# Recognizing a Strand Edge and Its Flanks on a DUF370 Protein

An exposed β-strand poses a double chemical problem. Its backbone needs hydrogen-bond partners to replace the water that binding removes, while the nonpolar side chains around it need a cover of matching shape. Here the strand belongs to a DUF370 domain-containing protein from Bacillota, and its partner is a 64-residue minibinder. All structures and binding outcomes described are computed predictions, and none comes from an assay.

Target sequence: MYIHLGHVTLTALKNIVGIFDMDTATVQKATRNFLRQGEINHEIINVSNELPKTFVVCERKGVKKTYISPVAVGTLEKRLNRKL

Starting binder sequence: DELEVLKEIEFEIPADQAIQVMEEFRKRIKESGYDEEFDTIIFIFRPKSKNIARVKIIFFKKEN

Predicted structure:
Amino acid sequence: MYIHLGHVTLTALKNIVGIFDMDTATVQKATRNFLRQGEINHEIINVSNELPKTFVVCERKGVKKTYISPVAVGTLEKRLNRKL
Amino acid sequence: DELEVLKEIEFEIPADQAIQVMEEFRKRIKESGYDEEFDTIIFIFRPKSKNIARVKIIFFKKEN
Repeated sequence: MYIHLGHVTLTALKNIVGIFDMDTATVQKATRNFLRQGEINHEIINVSNELPKTFVVCERKGVKKTYISPVAVGTLEKRLNRKL
Repeated sequence: DELEVLKEIEFEIPADQAIQVMEEFRKRIKESGYDEEFDTIIFIFRPKSKNIARVKIIFFKKEN
């Protein structure tokens, strides 16, 4: 099963580790350091040019990727719950 | 439907501990073998205040 992160970006649900609100997260030093380390390790994937609202931490088979998404955390949460 | 939520846990933490909480909890789940009962475990961090984050952990049913 896949979840839409914005624009043309999809990721498998089983790859997702955590979903974080970008505005609150960037106030915290620990979170900024996490994102900075991700940049250094080439793990950051920008989903679009739109204003970032979330970052989505993914890991599969030891490969880490962090998507910077324009989709709000609440919207992503609703997509996880699936109202089909 | 293959992706059924089995369990949800929600609690609050100091906002600056979000990454640490996620990593520590994932480590404990893996060490205990608890992840063998669920297909996917997802953490969601939302702000409650400047200093407090709300954490939700969603445990999804193992896919058949």

In the starting model, the binder's second strand pairs with the target backbone at V17, I19 and D21. The binder's helix lies over target V17 and F20, and its first and third strands reach target M1, L13 and E77.

## The helix and the paired strand

The first candidate carries M22->F and T40->N, and is predicted to bind more tightly than the starting design. In the helix, phenylalanine keeps methionine's contacts with target V17 and F20 and adds G18 and V57. On the second strand, asparagine still rests against target K14, as threonine does, but also hydrogen-bonds to the backbone of L13, K14 and I16. Fuller nonpolar coverage and better-satisfied backbone groups could both contribute. Both mutations are carried forward.

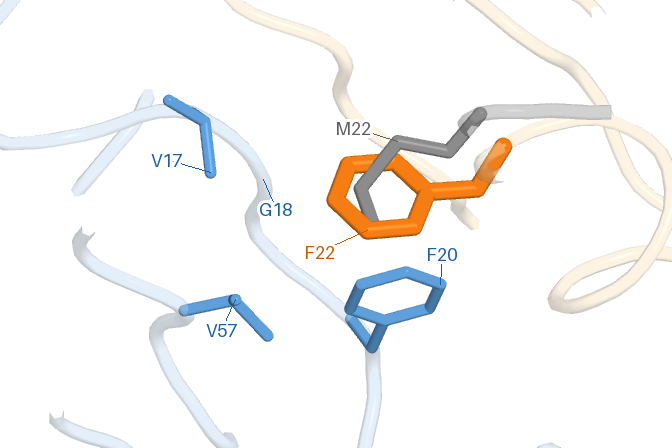
M22->F beside target V17, G18, F20 and V57, with the old side chain gray, the new one orange and target residues blue. Throughout, dashed lines are the polar contacts of just the one model drawn; the text counts only contacts that most of the models share.

Provided D16->S and P47->A are present, the binder's predicted hold on the target stays about the same. Serine in the loop largely withdraws from target Q28. On the second strand, alanine stays against target T24 and trades proline's packing with D21 for a backbone hydrogen bond. Small losses and gains may cancel, and neither mutation is kept.

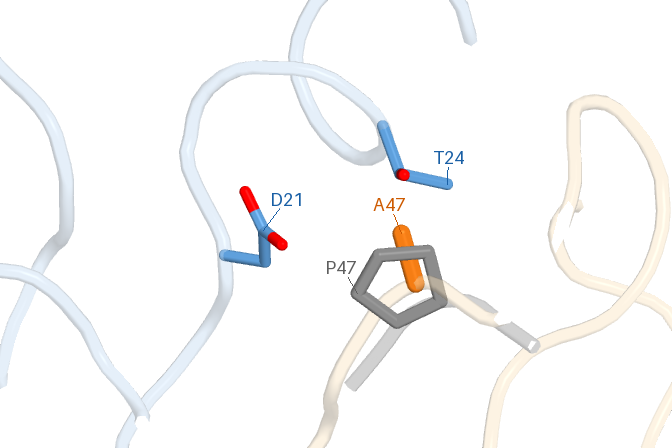
P47->A beside target D21 and T24.

What is modeled next is F43->Y with F60->L, and the pair appears to enhance binding. Tyrosine preserves the backbone pairing with target V17 and I19. On the third strand, leucine meets target L84 where phenylalanine meets L13, and binder V5 also reaches L84. This nonpolar cluster may outweigh losses elsewhere, including the backbone bond from binder F45 to target D21. The candidate becomes the best design so far.

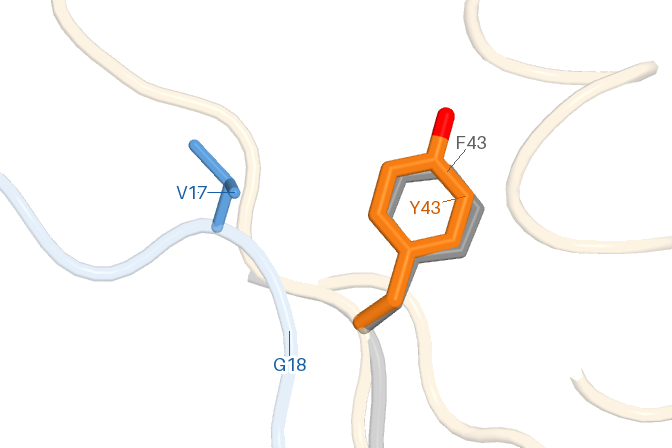
F43->Y beside target V17 and G18.

## Polar contacts around target K14, Q28 and E59

R26->H with N40->S: predicted binding deteriorates against the best design so far. The helix arginine lies along target V17 and forms a salt bridge with E59, whereas the shorter, mostly neutral histidine scarcely reaches either. Serine bonds to the target backbone at K14 but loses asparagine's bonds to L13 and I16. Insufficient reach is a plausible cause at both positions.

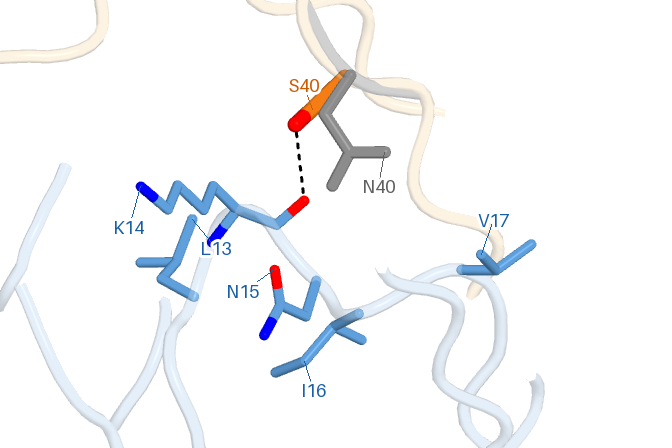
N40->S beside the target segment from L13 to V17.

In sum, D16->Q with R26->Y is a predicted setback. Glutamine retains the loop's backbone hydrogen bond to target Q28, though not its close packing there. Tyrosine still covers target V17 but offers no positive charge to E59. The lost salt bridge may matter, although the loop mutation could share the cost.

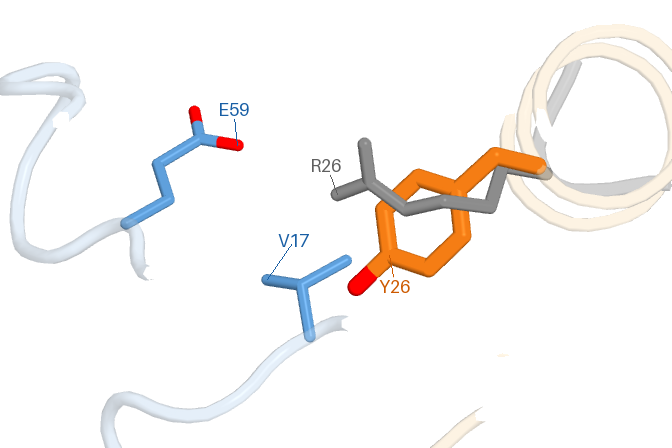
R26->Y beside target V17 and E59.

## The surface around target F20

The candidate with F45->M and P47->L is predicted to bind more loosely than the best design so far. Methionine keeps contact with target F20, adds T24 and restores the backbone bond to D21, while leucine adds target D23 to proline's contacts. Elsewhere, binder V5, A18 and I44 part from target L84, F20 and E77, respectively. Local gains may therefore come at the expense of the wider fit.

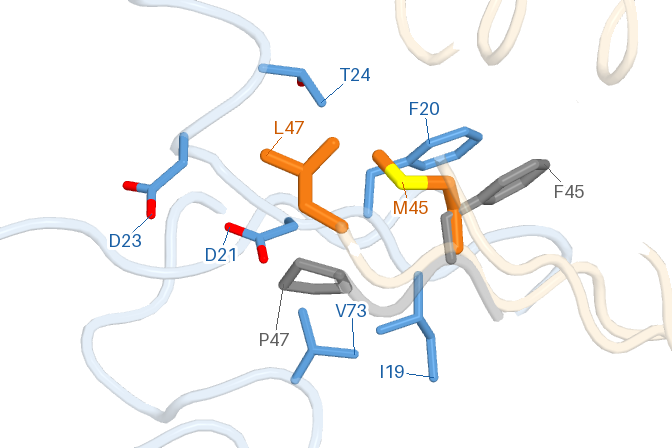
F45->M and P47->L among target I19, F20, D21, D23, T24 and V73.

With A18->F and I41->E present, the modeled hold loosens greatly. The new helix ring extends beyond target F20 to T24 and A25, while glutamate, like the strand isoleucine it replaces, only grazes target I16 and V17. Binder I19 loses target F55, and binder N40 loses its bonds to target L13 and K14. The ring may wedge the partners apart, and a charge near nonpolar groups may be costly.

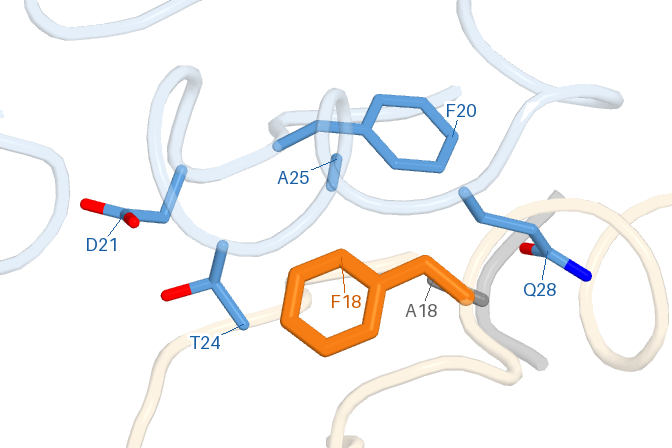
A18->F beside target F20, D21, T24, A25 and Q28.

The model of I19->W with L60->I suggests that binding is essentially unaffected. Tryptophan keeps the helix's contacts with target F20, T31, F34 and F55 and adds A30, so there seems to be room for a large ring. Isoleucine draws away from target L84, but binder L3 gains that contact, perhaps compensating. Neither mutation is adopted.

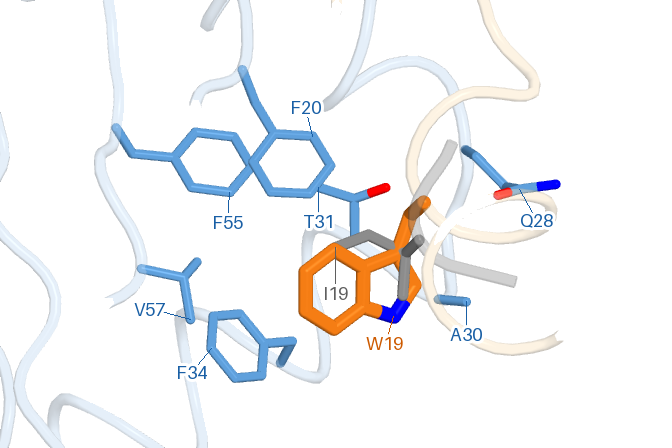
I19->W among target residues including F20, A30, T31, F34 and F55.

F45->Q with P47->Y: computed binding deteriorates sharply. Glutamine still meets target F20 and adds a backbone bond to D21, and tyrosine retains proline's contacts with target D21 and T24. These contacts do not explain so large a decline. A polar amide may be a poor neighbor for target F20, which also loses binder A18, and the salt bridge from binder R54 to target E77 disappears.

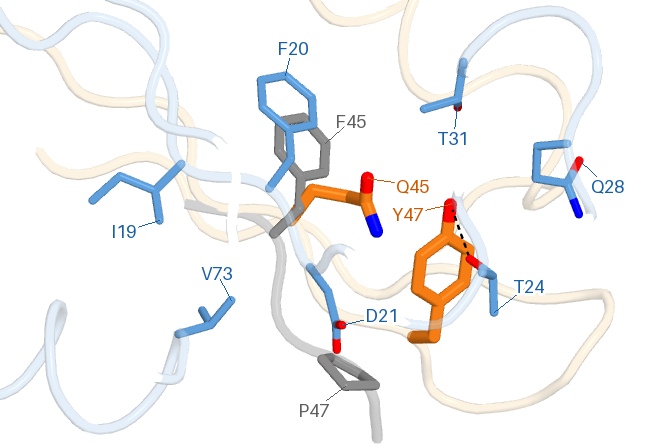
F45->Q and P47->Y among target residues including I19, F20, D21 and T24.

## The outer strands and the central pairing

Overall, V5->L with R54->E is predicted to be a neutral change. Leucine on the first strand only brushes target L84, and the charge reversal on the third removes a salt bridge to target E77. New contacts, including binder L3 with target L13 and binder I58 with target L80, may make up the difference. That bridge seems dispensable here, and the best design so far stands.

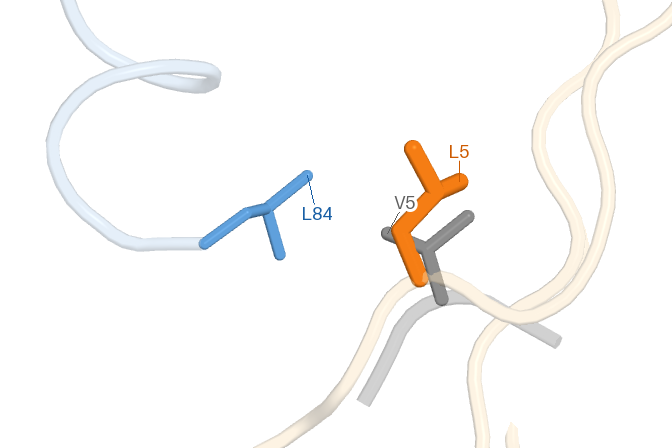
V5->L beside target L84.

The candidate with E2->D and L3->F is expected to bind on par with the best design so far. Aspartate settles closer to target M1, and phenylalanine adds target L13 to leucine's contacts with M1 and K14. This end of the first strand apparently accepts a larger nonpolar group without clear benefit, and the pair is not retained.

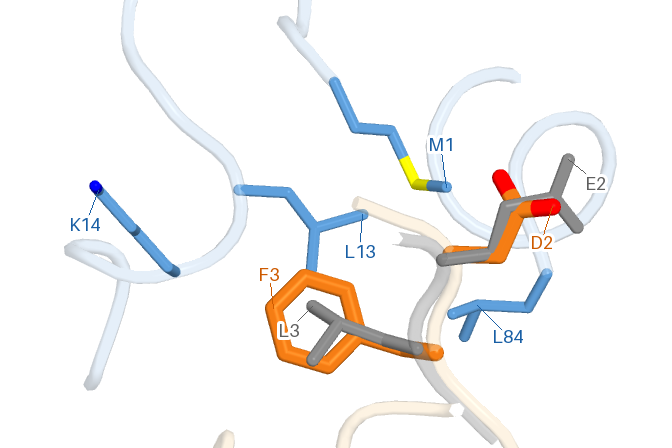
L3->F and E2->D beside target M1, L13, K14 and L84.

Provided Y43->F and P47->A are present, the predicted grip holds steady. Phenylalanine makes the same backbone bonds to target V17 and I19, suggesting that the tyrosine hydroxyl adds little. Alanine gives up most of proline's contact with target D21 and T24, while binder F45 regains its backbone bond to D21. The best design so far is unchanged.

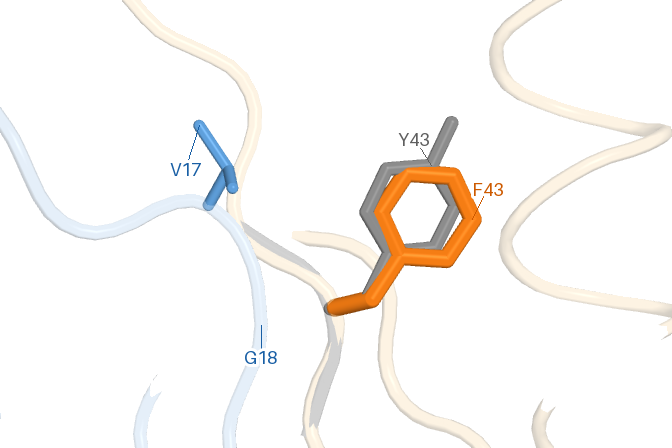
Y43->F beside target V17 and G18.

Modeled together, L3->E and I42->F appear to impair binding severely. Glutamate abandons leucine's contacts with target M1 and K14. On the paired strand, phenylalanine keeps target I16 and L80 and adds V17, yet binder I19 separates from target F34 and F55. Extra bulk at the center may displace the helix, while the new charge probably prefers water to the surface leucine covers.

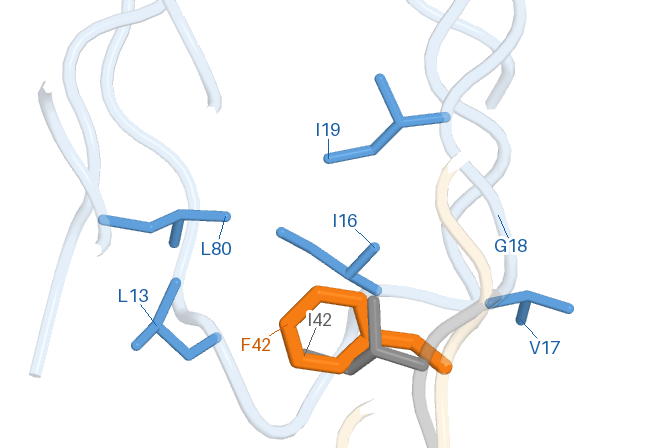
I42->F among target L13, I16, V17, G18, I19 and L80.

L3->N with F45->M: predicted binding falls far below that of the best design so far. Asparagine makes only glancing contact where leucine lies against target M1 and K14. Methionine keeps target F20 and reaches T24 and A25, but binder A18 again loses F20. Each replacement of binder F45 coincides with that loss, hinting that its ring helps organize this surface, although none is tested alone.

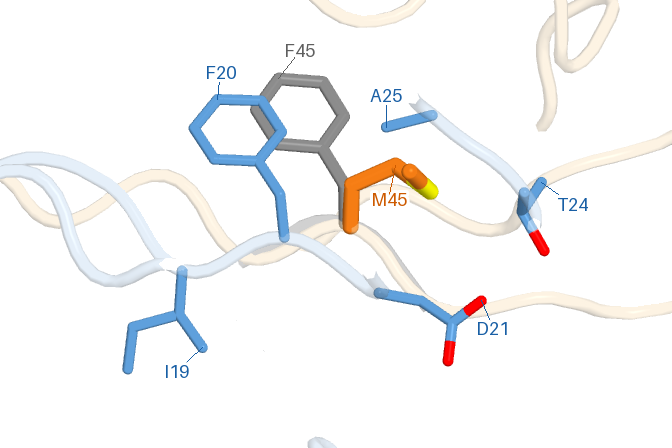
F45->M beside target I19, F20, D21, T24 and A25.

## The face over target V17 and G18

Taken together, F22->M and R26->V are a large predicted setback. Methionine retains target F20 but loses the ring's contacts with V17, G18 and V57. Valine hardly reaches target V17 and cannot form arginine's salt bridge with E59. The helix thus gives up nonpolar coverage and charge pairing on neighboring turns, which may account for the size of the decline.

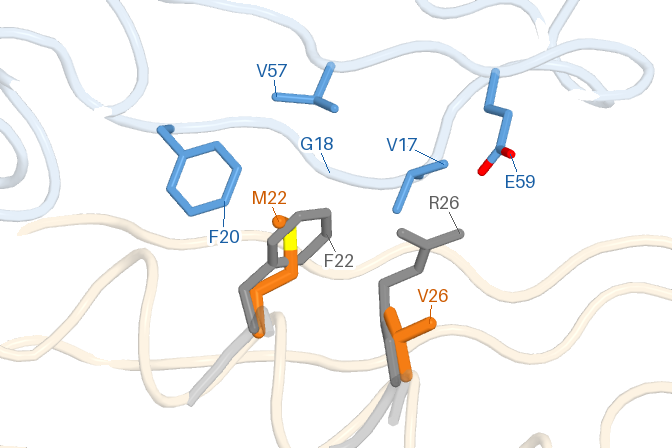
F22->M and R26->V beside target V17, G18, F20, V57 and E59.

The candidate with L3->V and Y43->E is computed to be a looser binder than the best design so far. Valine keeps target M1 and exchanges K14 for L84. Glutamate preserves the strand pairing, but target E59 switches its salt bridge from binder R26 to binder K30. An acid near target V17 may be poorly solvated or may divert the arginine, and the smaller valine could also contribute.

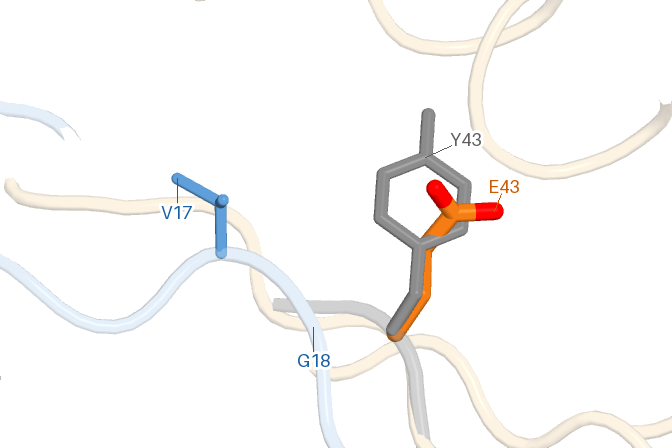
Y43->E beside target V17 and G18.

## The rims at target L84 and Q28

With E8->I and L60->F present, the predicted hold loosens. Binder position 8 makes no lasting target contact with either side chain, and phenylalanine meets target L84 as leucine does, so the contacts offer no clear explanation. The result fits the earlier gain with F60->L in suggesting a preference for leucine, but an effect of E8->I on the binder's first strand cannot be excluded.

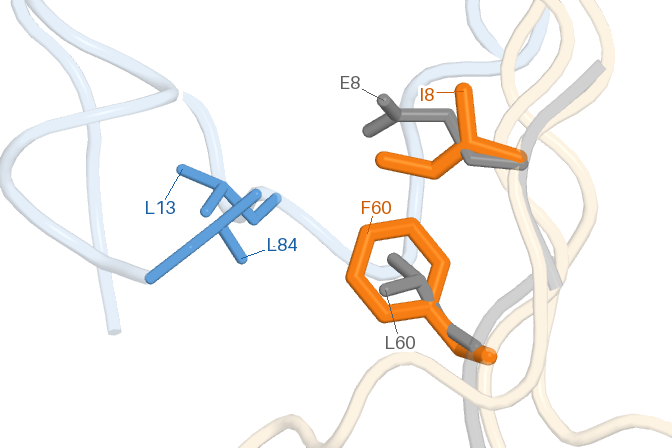
L60->F and E8->I, shown with target L13 and L84.

What is modeled here is V5->F with A15->L, and it appears to impair binding. Phenylalanine retains valine's contact with target L84. In the loop, leucine leans on target T24 in place of alanine's backbone hydrogen bond to Q28, and binder I19 gains target A30 while losing F55. A bulkier loop may shift the adjoining helix, though the two mutations are not separated.

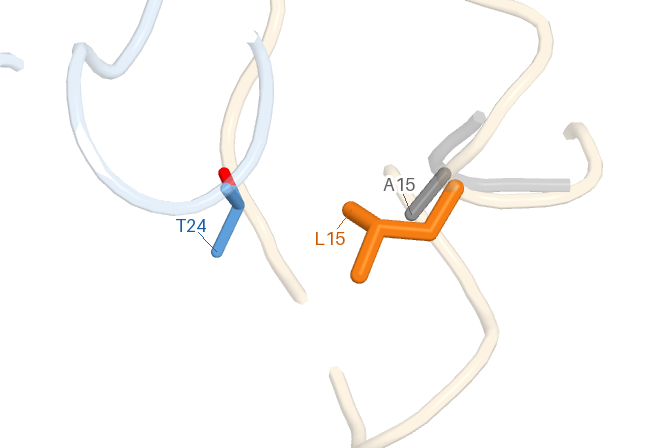
A15->L beside target T24.

## The interface as a whole

The best design overall is the third candidate, which carries M22->F, T40->N, F43->Y and F60->L. It is predicted to bind far better than the starting design, and its interface is modeled with confidence.

Final binder sequence: DELEVLKEIEFEIPADQAIQVFEEFRKRIKESGYDEEFDNIIYIFRPKSKNIARVKIIFLKKEN

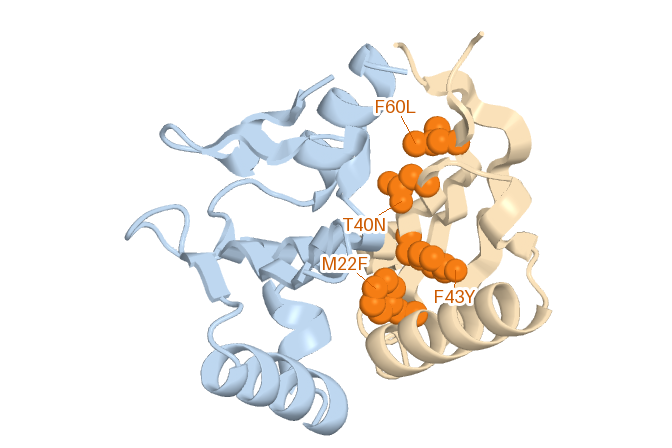
The final complex, with the target pale blue, the binder pale orange and the side chains that differ from the start as orange spheres.

The predictions favor a binder strand that pairs through positions 43 and 45 with target V17 and I19, surrounded by well-fitted nonpolar groups. On the binder, these are phenylalanine at 22 and 45, phenylalanine or tyrosine at 43, isoleucine or tryptophan at 19, and isoleucine at 42. Leucine or phenylalanine at 3 and an aliphatic residue at 60 cover the flank near target M1 and L84.

The favored polar groups have the reach to meet their partners: binder N40 for the target backbone at L13, K14 and I16, and binder R26 for target E59. Binder R46, R54 and K56 pair with target E77, although R54 appears replaceable.

The models disfavor candidates with added bulk at binder positions 15, 18 or 42, polar replacements at 3 or 45, or acids at 41 or 43. Because the mutations come in pairs, each preference remains an inference. Across the site, the predictions favor keeping helix and strand seated together over gaining contact at any single position.